# Substitutions at the interface of a minibinder and a lipocalin-like protein

Target, a lipocalin-like domain-containing protein from unclassified Limnohabitans: MKPLIKPFGRRPAMLLLSLALTGCNLALSPPDCPPGQLLGADKLLGHWTVQLAGAAQPWALSLSPHPEHQGSLRGELRQGDQRYPVVADLEGREFTMEESHDGQRIAATWLGTAVHGHCGRWVQGERVVTNQAAEGFSMRRAP

Starting minibinder, 83 residues: MLAAIVKVLKDSGLEVLEDEAFANPKRGRVVAQLLVKNDDGTEFWFNVRIDKRDNKARVRDLSPFTSSPPLKVSAEELEKALQ

A model of the two together, with the target as the first chain:
Amino acid sequence: MKPLIKPFGRRPAMLLLSLALTGCNLALSPPDCPPGQLLGADKLLGHWTVQLAGAAQPWALSLSPHPEHQGSLRGELRQGDQRYPVVADLEGREFTMEESHDGQRIAATWLGTAVHGHCGRWVQGERVVTNQAAEGFSMRRAP
Amino acid sequence: MLAAIVKVLKDSGLEVLEDEAFANPKRGRVVAQLLVKNDDGTEFWFNVRIDKRDNKARVRDLSPFTSSPPLKVSAEELEKALQ
């Protein structure tokens, strides 16, 4: 009795290979967004991890619909224990955000672009504090 | 550009106590913030984003981060003053 000569035509490999190839083909997805697709501000709702070029730790950002300005966003930026109110907009792929420290004056402005092919899940640009040089930022959806 | 905004606000009956602007010259974009006083003496910050591209100015009223009185001047009136 020798199971060494298995009928290769029993096709567990062939059926598995067919299912695997079909599964692999079904697992291949097109990009979430084609290049050049316009994005609505609703793509920015929720929580973000923000990395500034000069910061050792990431910052957090939370965005929700602005209660008074339709189409805009309002939220909170966290730097460690500090919480700063923000307002933000996305027009096409142009991201803007204004950051306040006293809730009334703008302390910093953020200007960025949603990266092509990521459906607004990745934004990068520059943050400018009043009278300071621009600093690069990258923000991505929080896990 | 800031001077034109201040003029429109003053012409509408607002007093402008302070003005300040941040610029990003690479994108033709300015954020202006102004401390204004209306006719009842209430002081509040008025914040706008100004985008100048292709010889056109677009103005977006940046909402205050807290509640503030409604502004008498629309973003469209400010845009006209910047053309």

The target site comprised strands bearing acidic residues (D89, E91, E94, E98) and uncharged ones (V87, T96, T109, L111), along with loops spanning H66 to H69 and G103 to I106. The binder faced it with four strands and adjoining loops. All structures and outcomes described here were computed, and none was measured.

## The binder's strands and flanking loops

The first design combined F to Q at position 22 with R to Y at position 49, and was flagged for a possible loss of predicted affinity. In the starting binder, F22 on strand 1 lay against target I106 and T130, while R49 on strand 3 formed salt bridges with target D89 and E91 and a hydrogen bond to T96. The variant could not be placed reliably, so loss of these interactions was only a plausible cause. The starting design remained the running best.

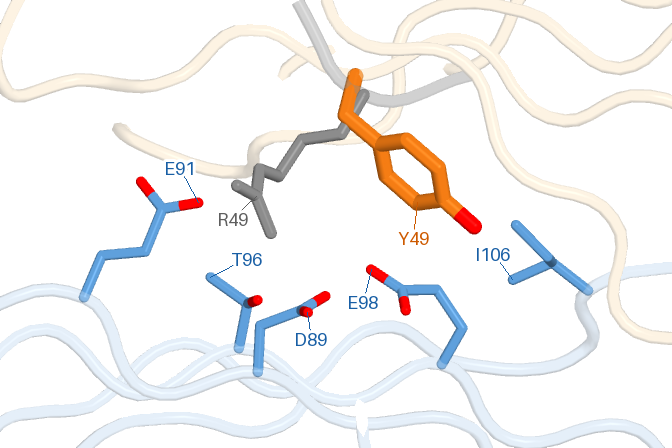
R to Y at position 49, with the old side chain gray, the new one orange, and target D89, E91, T96, E98 and I106 blue. Dashes in these pictures mark polar contacts in a single prediction; the text goes by what most predictions agree on, which may be fewer bonds.

With L to I at position 62 and P to F at position 64, the modelled grip on the target was tighter than before. In the loop after strand 4, I62 gave up the leucine's packing on target E98, and F64 only grazed target H66, H69 and V87. These contacts did not readily explain the gain, although binder E20 acquired a hydrogen bond to target T130. Both substitutions were carried forward.

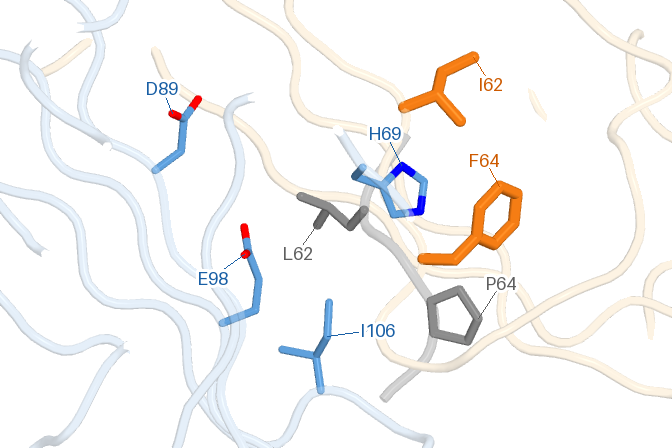
P to F at position 64 and L to I at position 62, with target H69, D89, E98 and I106.

Benchmarked against the running best, a design with R to E at positions 27 and 29 and F to I at position 65 ranked lower for predicted binding and was dropped. Binder E27 lost the arginine's contacts with target L111, G112 and T113, and E29 brought negative charge close to target E94. The pose shifted, and I65 covered less of the target than F65 had. Repulsion and reduced packing may both have contributed.

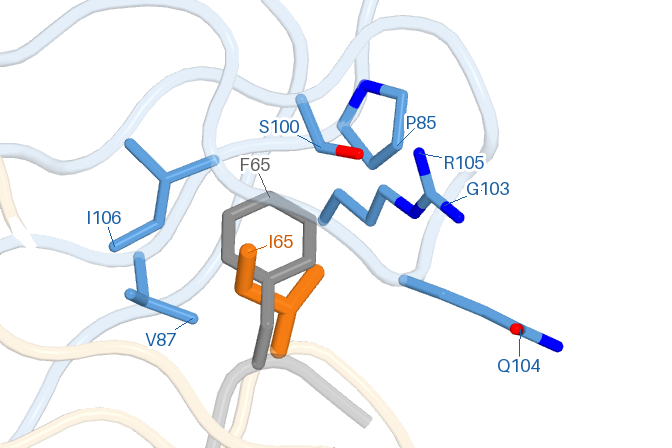
F to I at position 65, with target P85, V87, S100, G103 and I106.

A design carrying A to V at position 23 and F to D at position 65 was predicted to bind about as effectively as the running best, which was retained. V23 made no steady contact, and D65 surrendered broad packing on target P85 to V87 and E98 to S100. In the shifted pose, binder R29 and R49 gained salt bridges to target E94 and D89, respectively, perhaps in compensation.

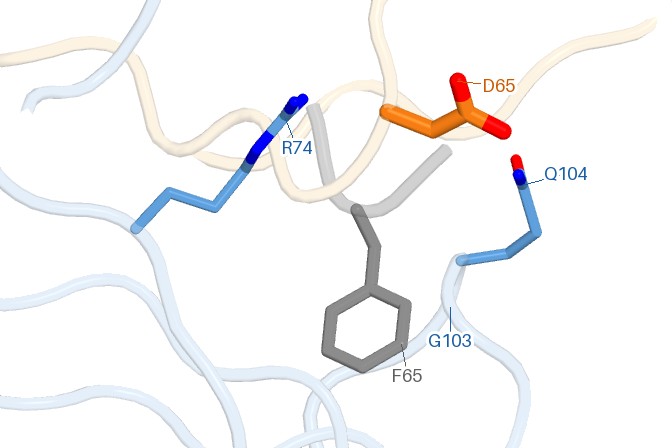
F to D at position 65, with the old binder overlaid on the new pose beside target R74, G103 and Q104.

Changing Q to M at position 33 loosened the binder's predicted hold. On strand 2, Q33 had hydrogen-bonded to the backbone of target I106. Methionine rested against target R105 and I106 but could not donate that bond, suggesting that packing alone was a poor replacement.

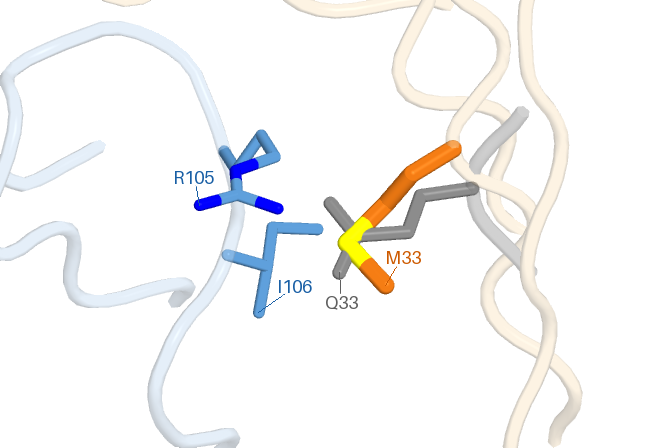
Q to M at position 33, with target R105 and I106.

When R to L at position 27 and Q to W at position 33 were introduced together, computed affinity fell. L27 still touched target L111 and G112 but lacked the hydrogen bond to T113, and W33 lay against target R105 and I106 without bonding to the backbone. Either loss could have mattered, and neither substitution was kept.

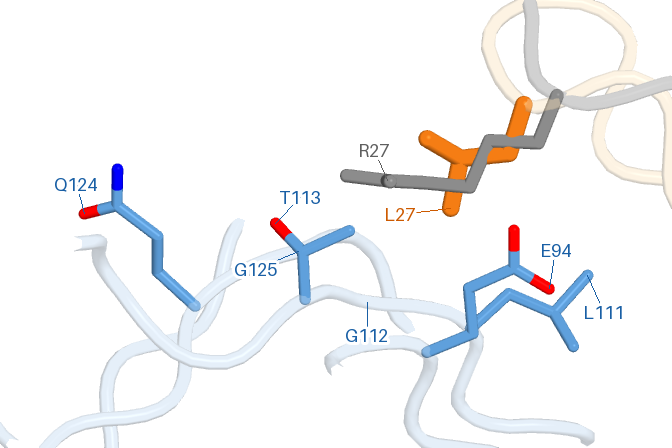
R to L at position 27, with target E94, L111, G112 and T113.

The combination of R to Y at position 60, S to T at position 63 and T to P at position 66 was flagged for a possible gain in predicted affinity. Y60 forfeited salt bridges to target D89 and E91, T63 had no steady partner, and P66 only brushed the target. Elsewhere, binder F22 gained packing on target A108, V128 and V129. Proline may have stiffened the loop, but no substitution could be credited individually. All three entered the running best.

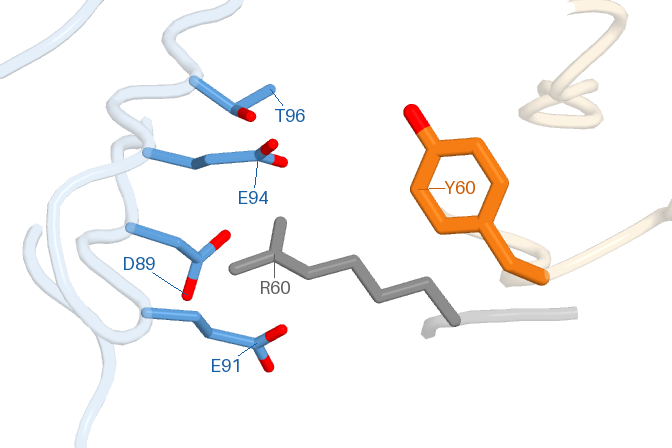
R to Y at position 60, with target D89, E91, E94 and T96.

## The surface around target E98 and I106

After V to Y at position 31, the modelled grip was tighter. Valine on strand 2 had touched only target T109. The longer tyrosine also reached target I106 and E98 and hydrogen-bonded to the latter, apparently suiting a surface where a carboxylate adjoined nonpolar groups. It was carried forward.

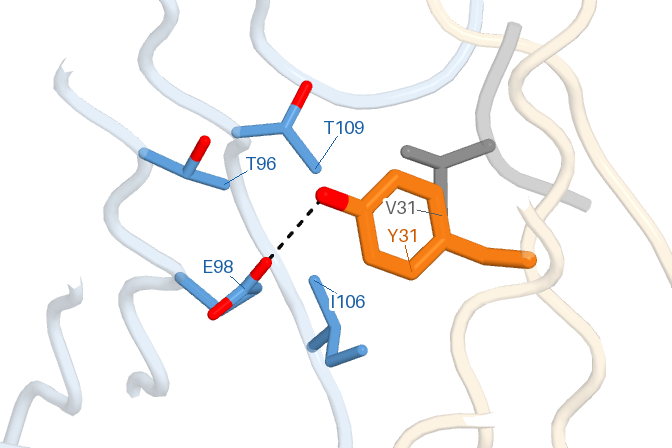
V to Y at position 31, with target T96, E98, I106 and T109.

Compared with the running best, F to Y at position 22 ranked about equally for predicted binding. Phenylalanine had rested on target I106 and T130, whereas tyrosine merely skimmed T130. The added hydroxyl brought no evident benefit, and F22 stayed.

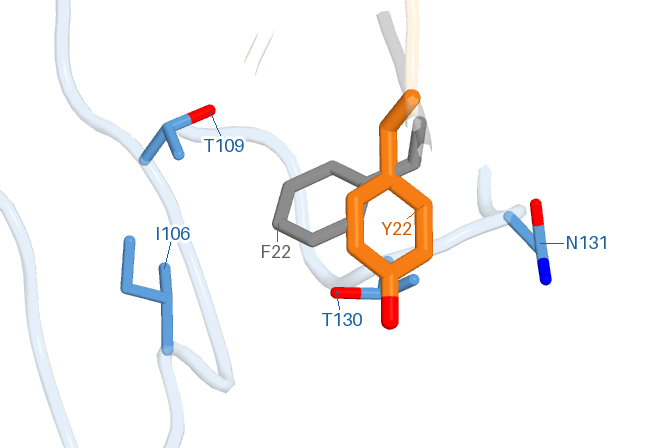
F to Y at position 22, with target I106, T109, T130 and N131.

Y to W at position 31 gave a binder expected to be about as effective as the running best. The indole preserved the hydrogen bond to target E98 and the surrounding packing, and extended to target L111. Either aromatic donor therefore seemed acceptable, and Y31 was retained.

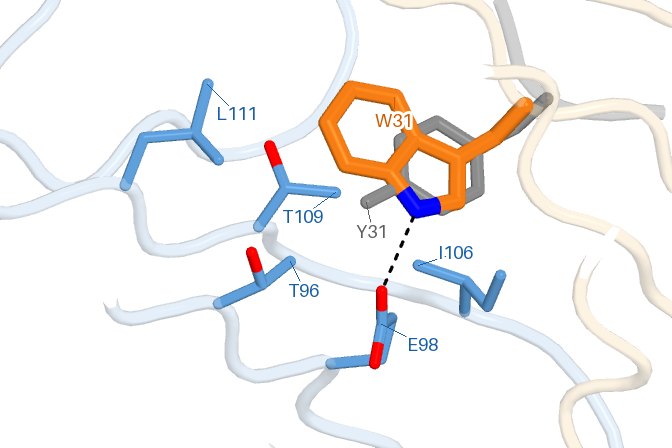
Y to W at position 31, with target E98, I106, T109 and L111.

Changing Y to F at position 31 made the predicted hold far looser. The ring still met target E98 and T109, but the hydrogen bond to E98 and the packing on target I106 disappeared. Because only a hydroxyl had been removed, the result suggested a penalty for covering the carboxylate without supplying a donor. The substitution was rejected.

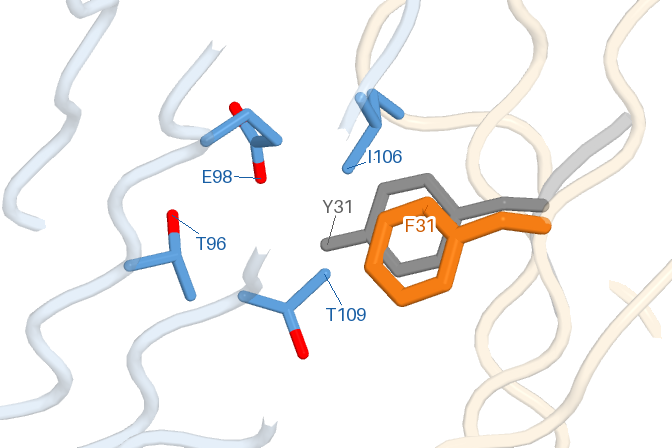
Y to F at position 31, with target T96, E98, I106 and T109.

## Strand 4 and its adjoining loop

When F to P at position 64 restored the original residue, computed affinity fell. By this stage F64 occupied much of the patch once covered by binder F65, including target V86, V87, E98 to S100, G103 and Q104. Proline offered only a backbone hydrogen bond to target R74, and the pose shifted. The ring had probably become an anchor, and it was kept.

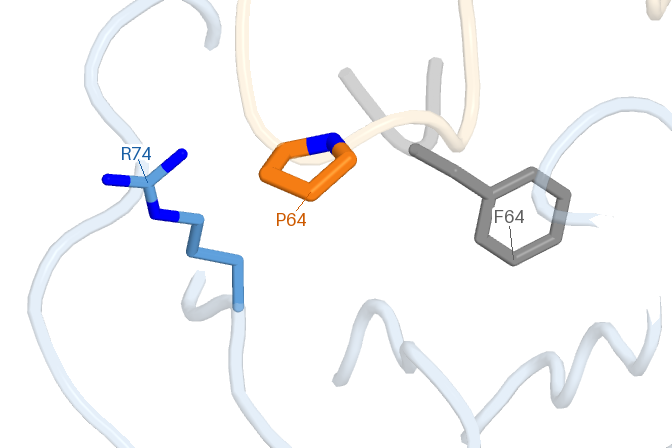
F to P at position 64, with the old binder overlaid on the new pose beside target R74.

Y to K at position 60 was flagged for a possible gain in predicted affinity. Tyrosine had scarcely reached target E91, whereas lysine formed a salt bridge with target D89 and a hydrogen bond to target S72. A flexible cation appeared to suit this acidic region, and K60 joined the running best.

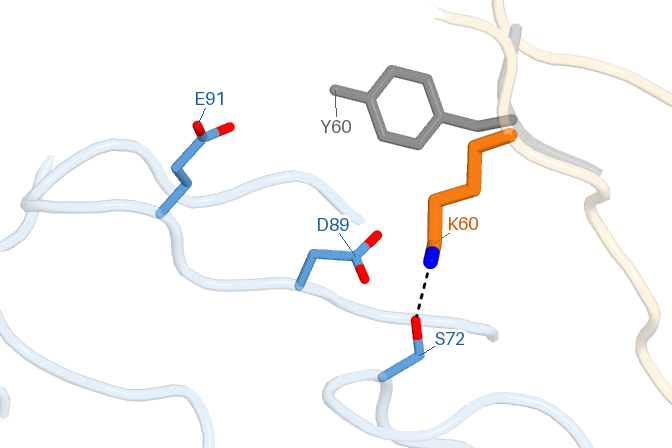
Y to K at position 60, with target S72, D89 and E91.

With N to I at position 24 and D to I at position 61, the modelled grip tightened, and both were carried forward. I24 only grazed target T109, as I61 did target H69, so direct contacts explained little. Elsewhere, binder E20 gained a salt bridge to target R105, and binder T63 a hydrogen bond to target H69. Isoleucine's preference for strands, or removal of a negative charge near an acidic surface, may have helped.

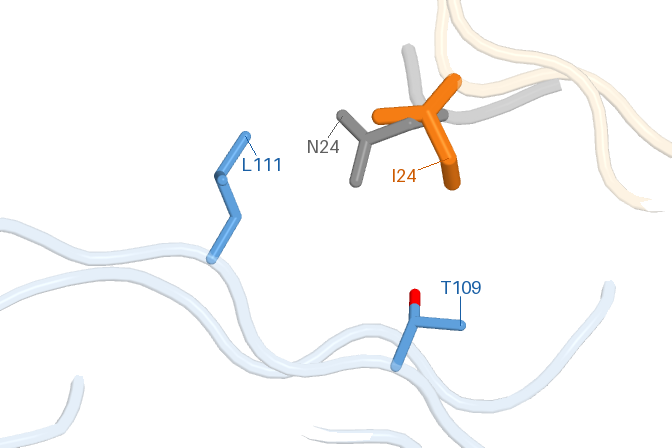
N to I at position 24, with target T109 and L111.

## The helix, strand 2 and the interface rim

When A to K at position 4 was introduced, predicted affinity held roughly steady. Neither side chain at this position in helix 1 made lasting contact with the target, consistent with the lack of effect. A4 was retained.

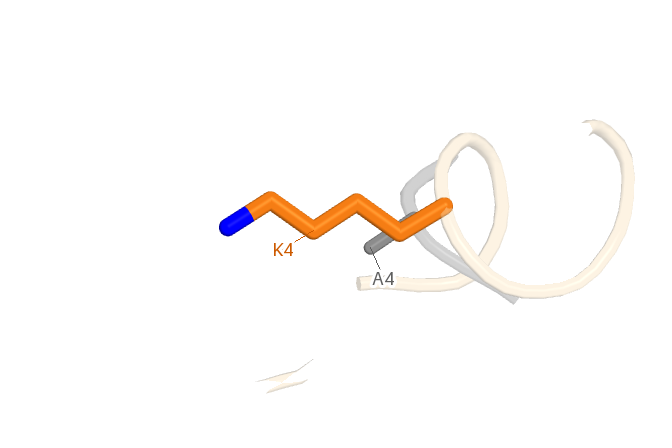
A to K at position 4, with no target residue near enough to be drawn.

Benchmarked against the running best, Y to V at position 31 ranked lower for predicted binding. Valine touched target I106 but lost E98 and T109, and binder F22 also lost packing. This again favored an aromatic donor, so Y31 stayed, although the contacts did not establish why phenylalanine had been more costly.

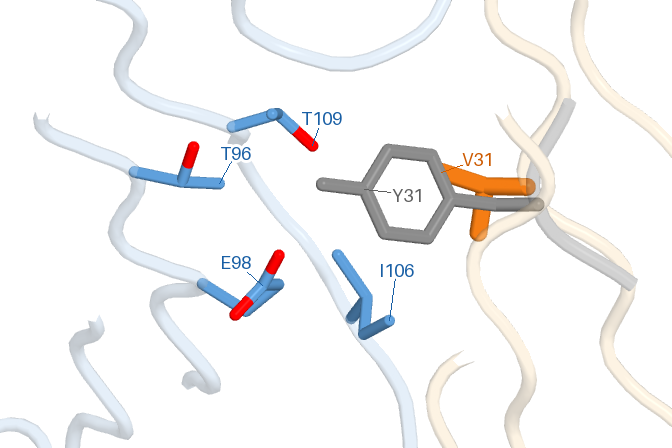
Y to V at position 31, with target T96, E98, I106 and T109.

F to N at position 65 yielded a binder predicted to be about equally effective, and was not adopted. F65 now lay against only target P85 and G103, and asparagine lightly touched target G103 and Q104. With binder F64 covering the main patch, a neighboring ring seemed dispensable.

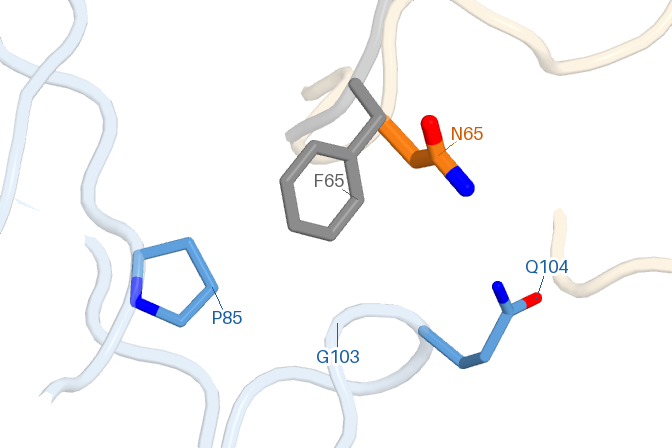
F to N at position 65, with target P85, G103 and Q104.

Changing R to Y at position 27 left the computed hold neither clearly tighter nor looser. Tyrosine kept the packing on target L111 and exchanged a salt bridge with target E94 for a hydrogen bond to target E126. The trade appeared even, and R27 remained.

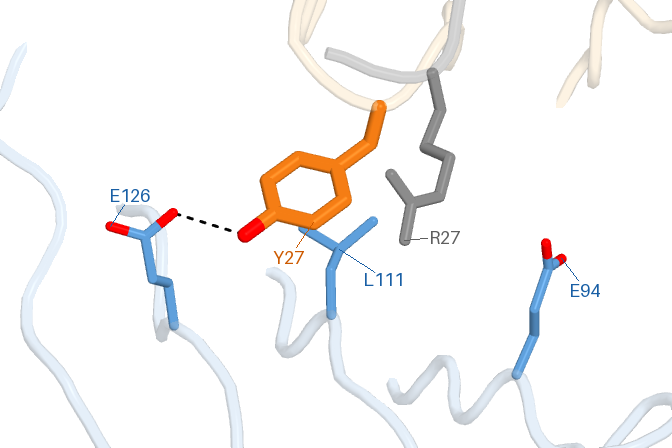
R to Y at position 27, with target E94, L111 and E126.

Combining R to Y at position 27 with F to N at position 65 was flagged as possibly neutral for predicted affinity. Each residue made the contacts it had made alone. Binder K60 lost its salt bridge to target D89 without an evident net cost, and the running best was unchanged.

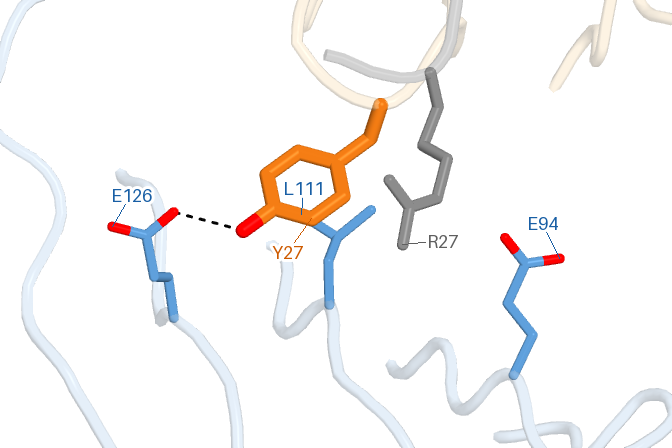
R to Y at position 27 in the combined design, with target E94, L111 and E126.

## The whole interface

The best design overall had this sequence: MLAAIVKVLKDSGLEVLEDEAFAIPKRGRVYAQLLVKNDDGTEFWFNVRIDKRDNKARVKIITFFPSSPPLKVSAEELEKALQ

It ranked far above the start for predicted binding. Its net substitutions were N to I at position 24, V to Y at 31, R to K at 60, D to I at 61, L to I at 62, S to T at 63, P to F at 64 and T to P at 66.

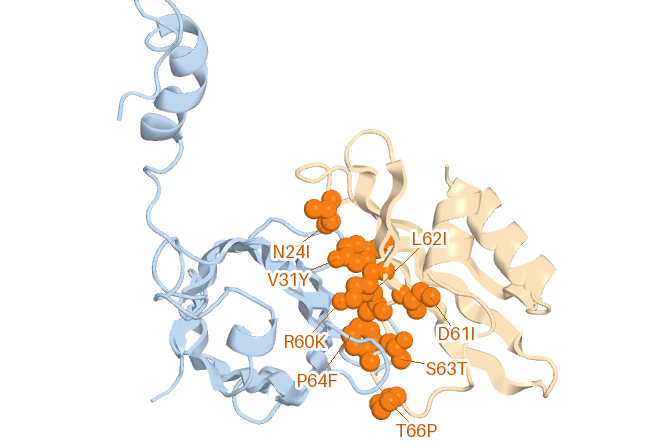
The final complex, with the target pale blue, the binder pale orange, and side chains differing from the start as orange spheres.

The predictions favored an aromatic hydrogen-bond donor, Y or W, at binder position 31 facing target E98, a glutamine at 33 bonding to the backbone of target I106, and a phenylalanine at 64 covering the patch around target V87 and S100. They also favored lysine over tyrosine at 60, among the basic binder residues (including R29, R49, R53 and R58) that faced the target's acidic strands. Binder positions 4, 22, 27 and 65 tolerated the single substitutions tried. Modelled binding argued against side chains without a donor at 31, methionine at 33 and proline at 64. Less certainly, because they were tested only in combination, it argued against tryptophan at 33 and acidic residues near target E94.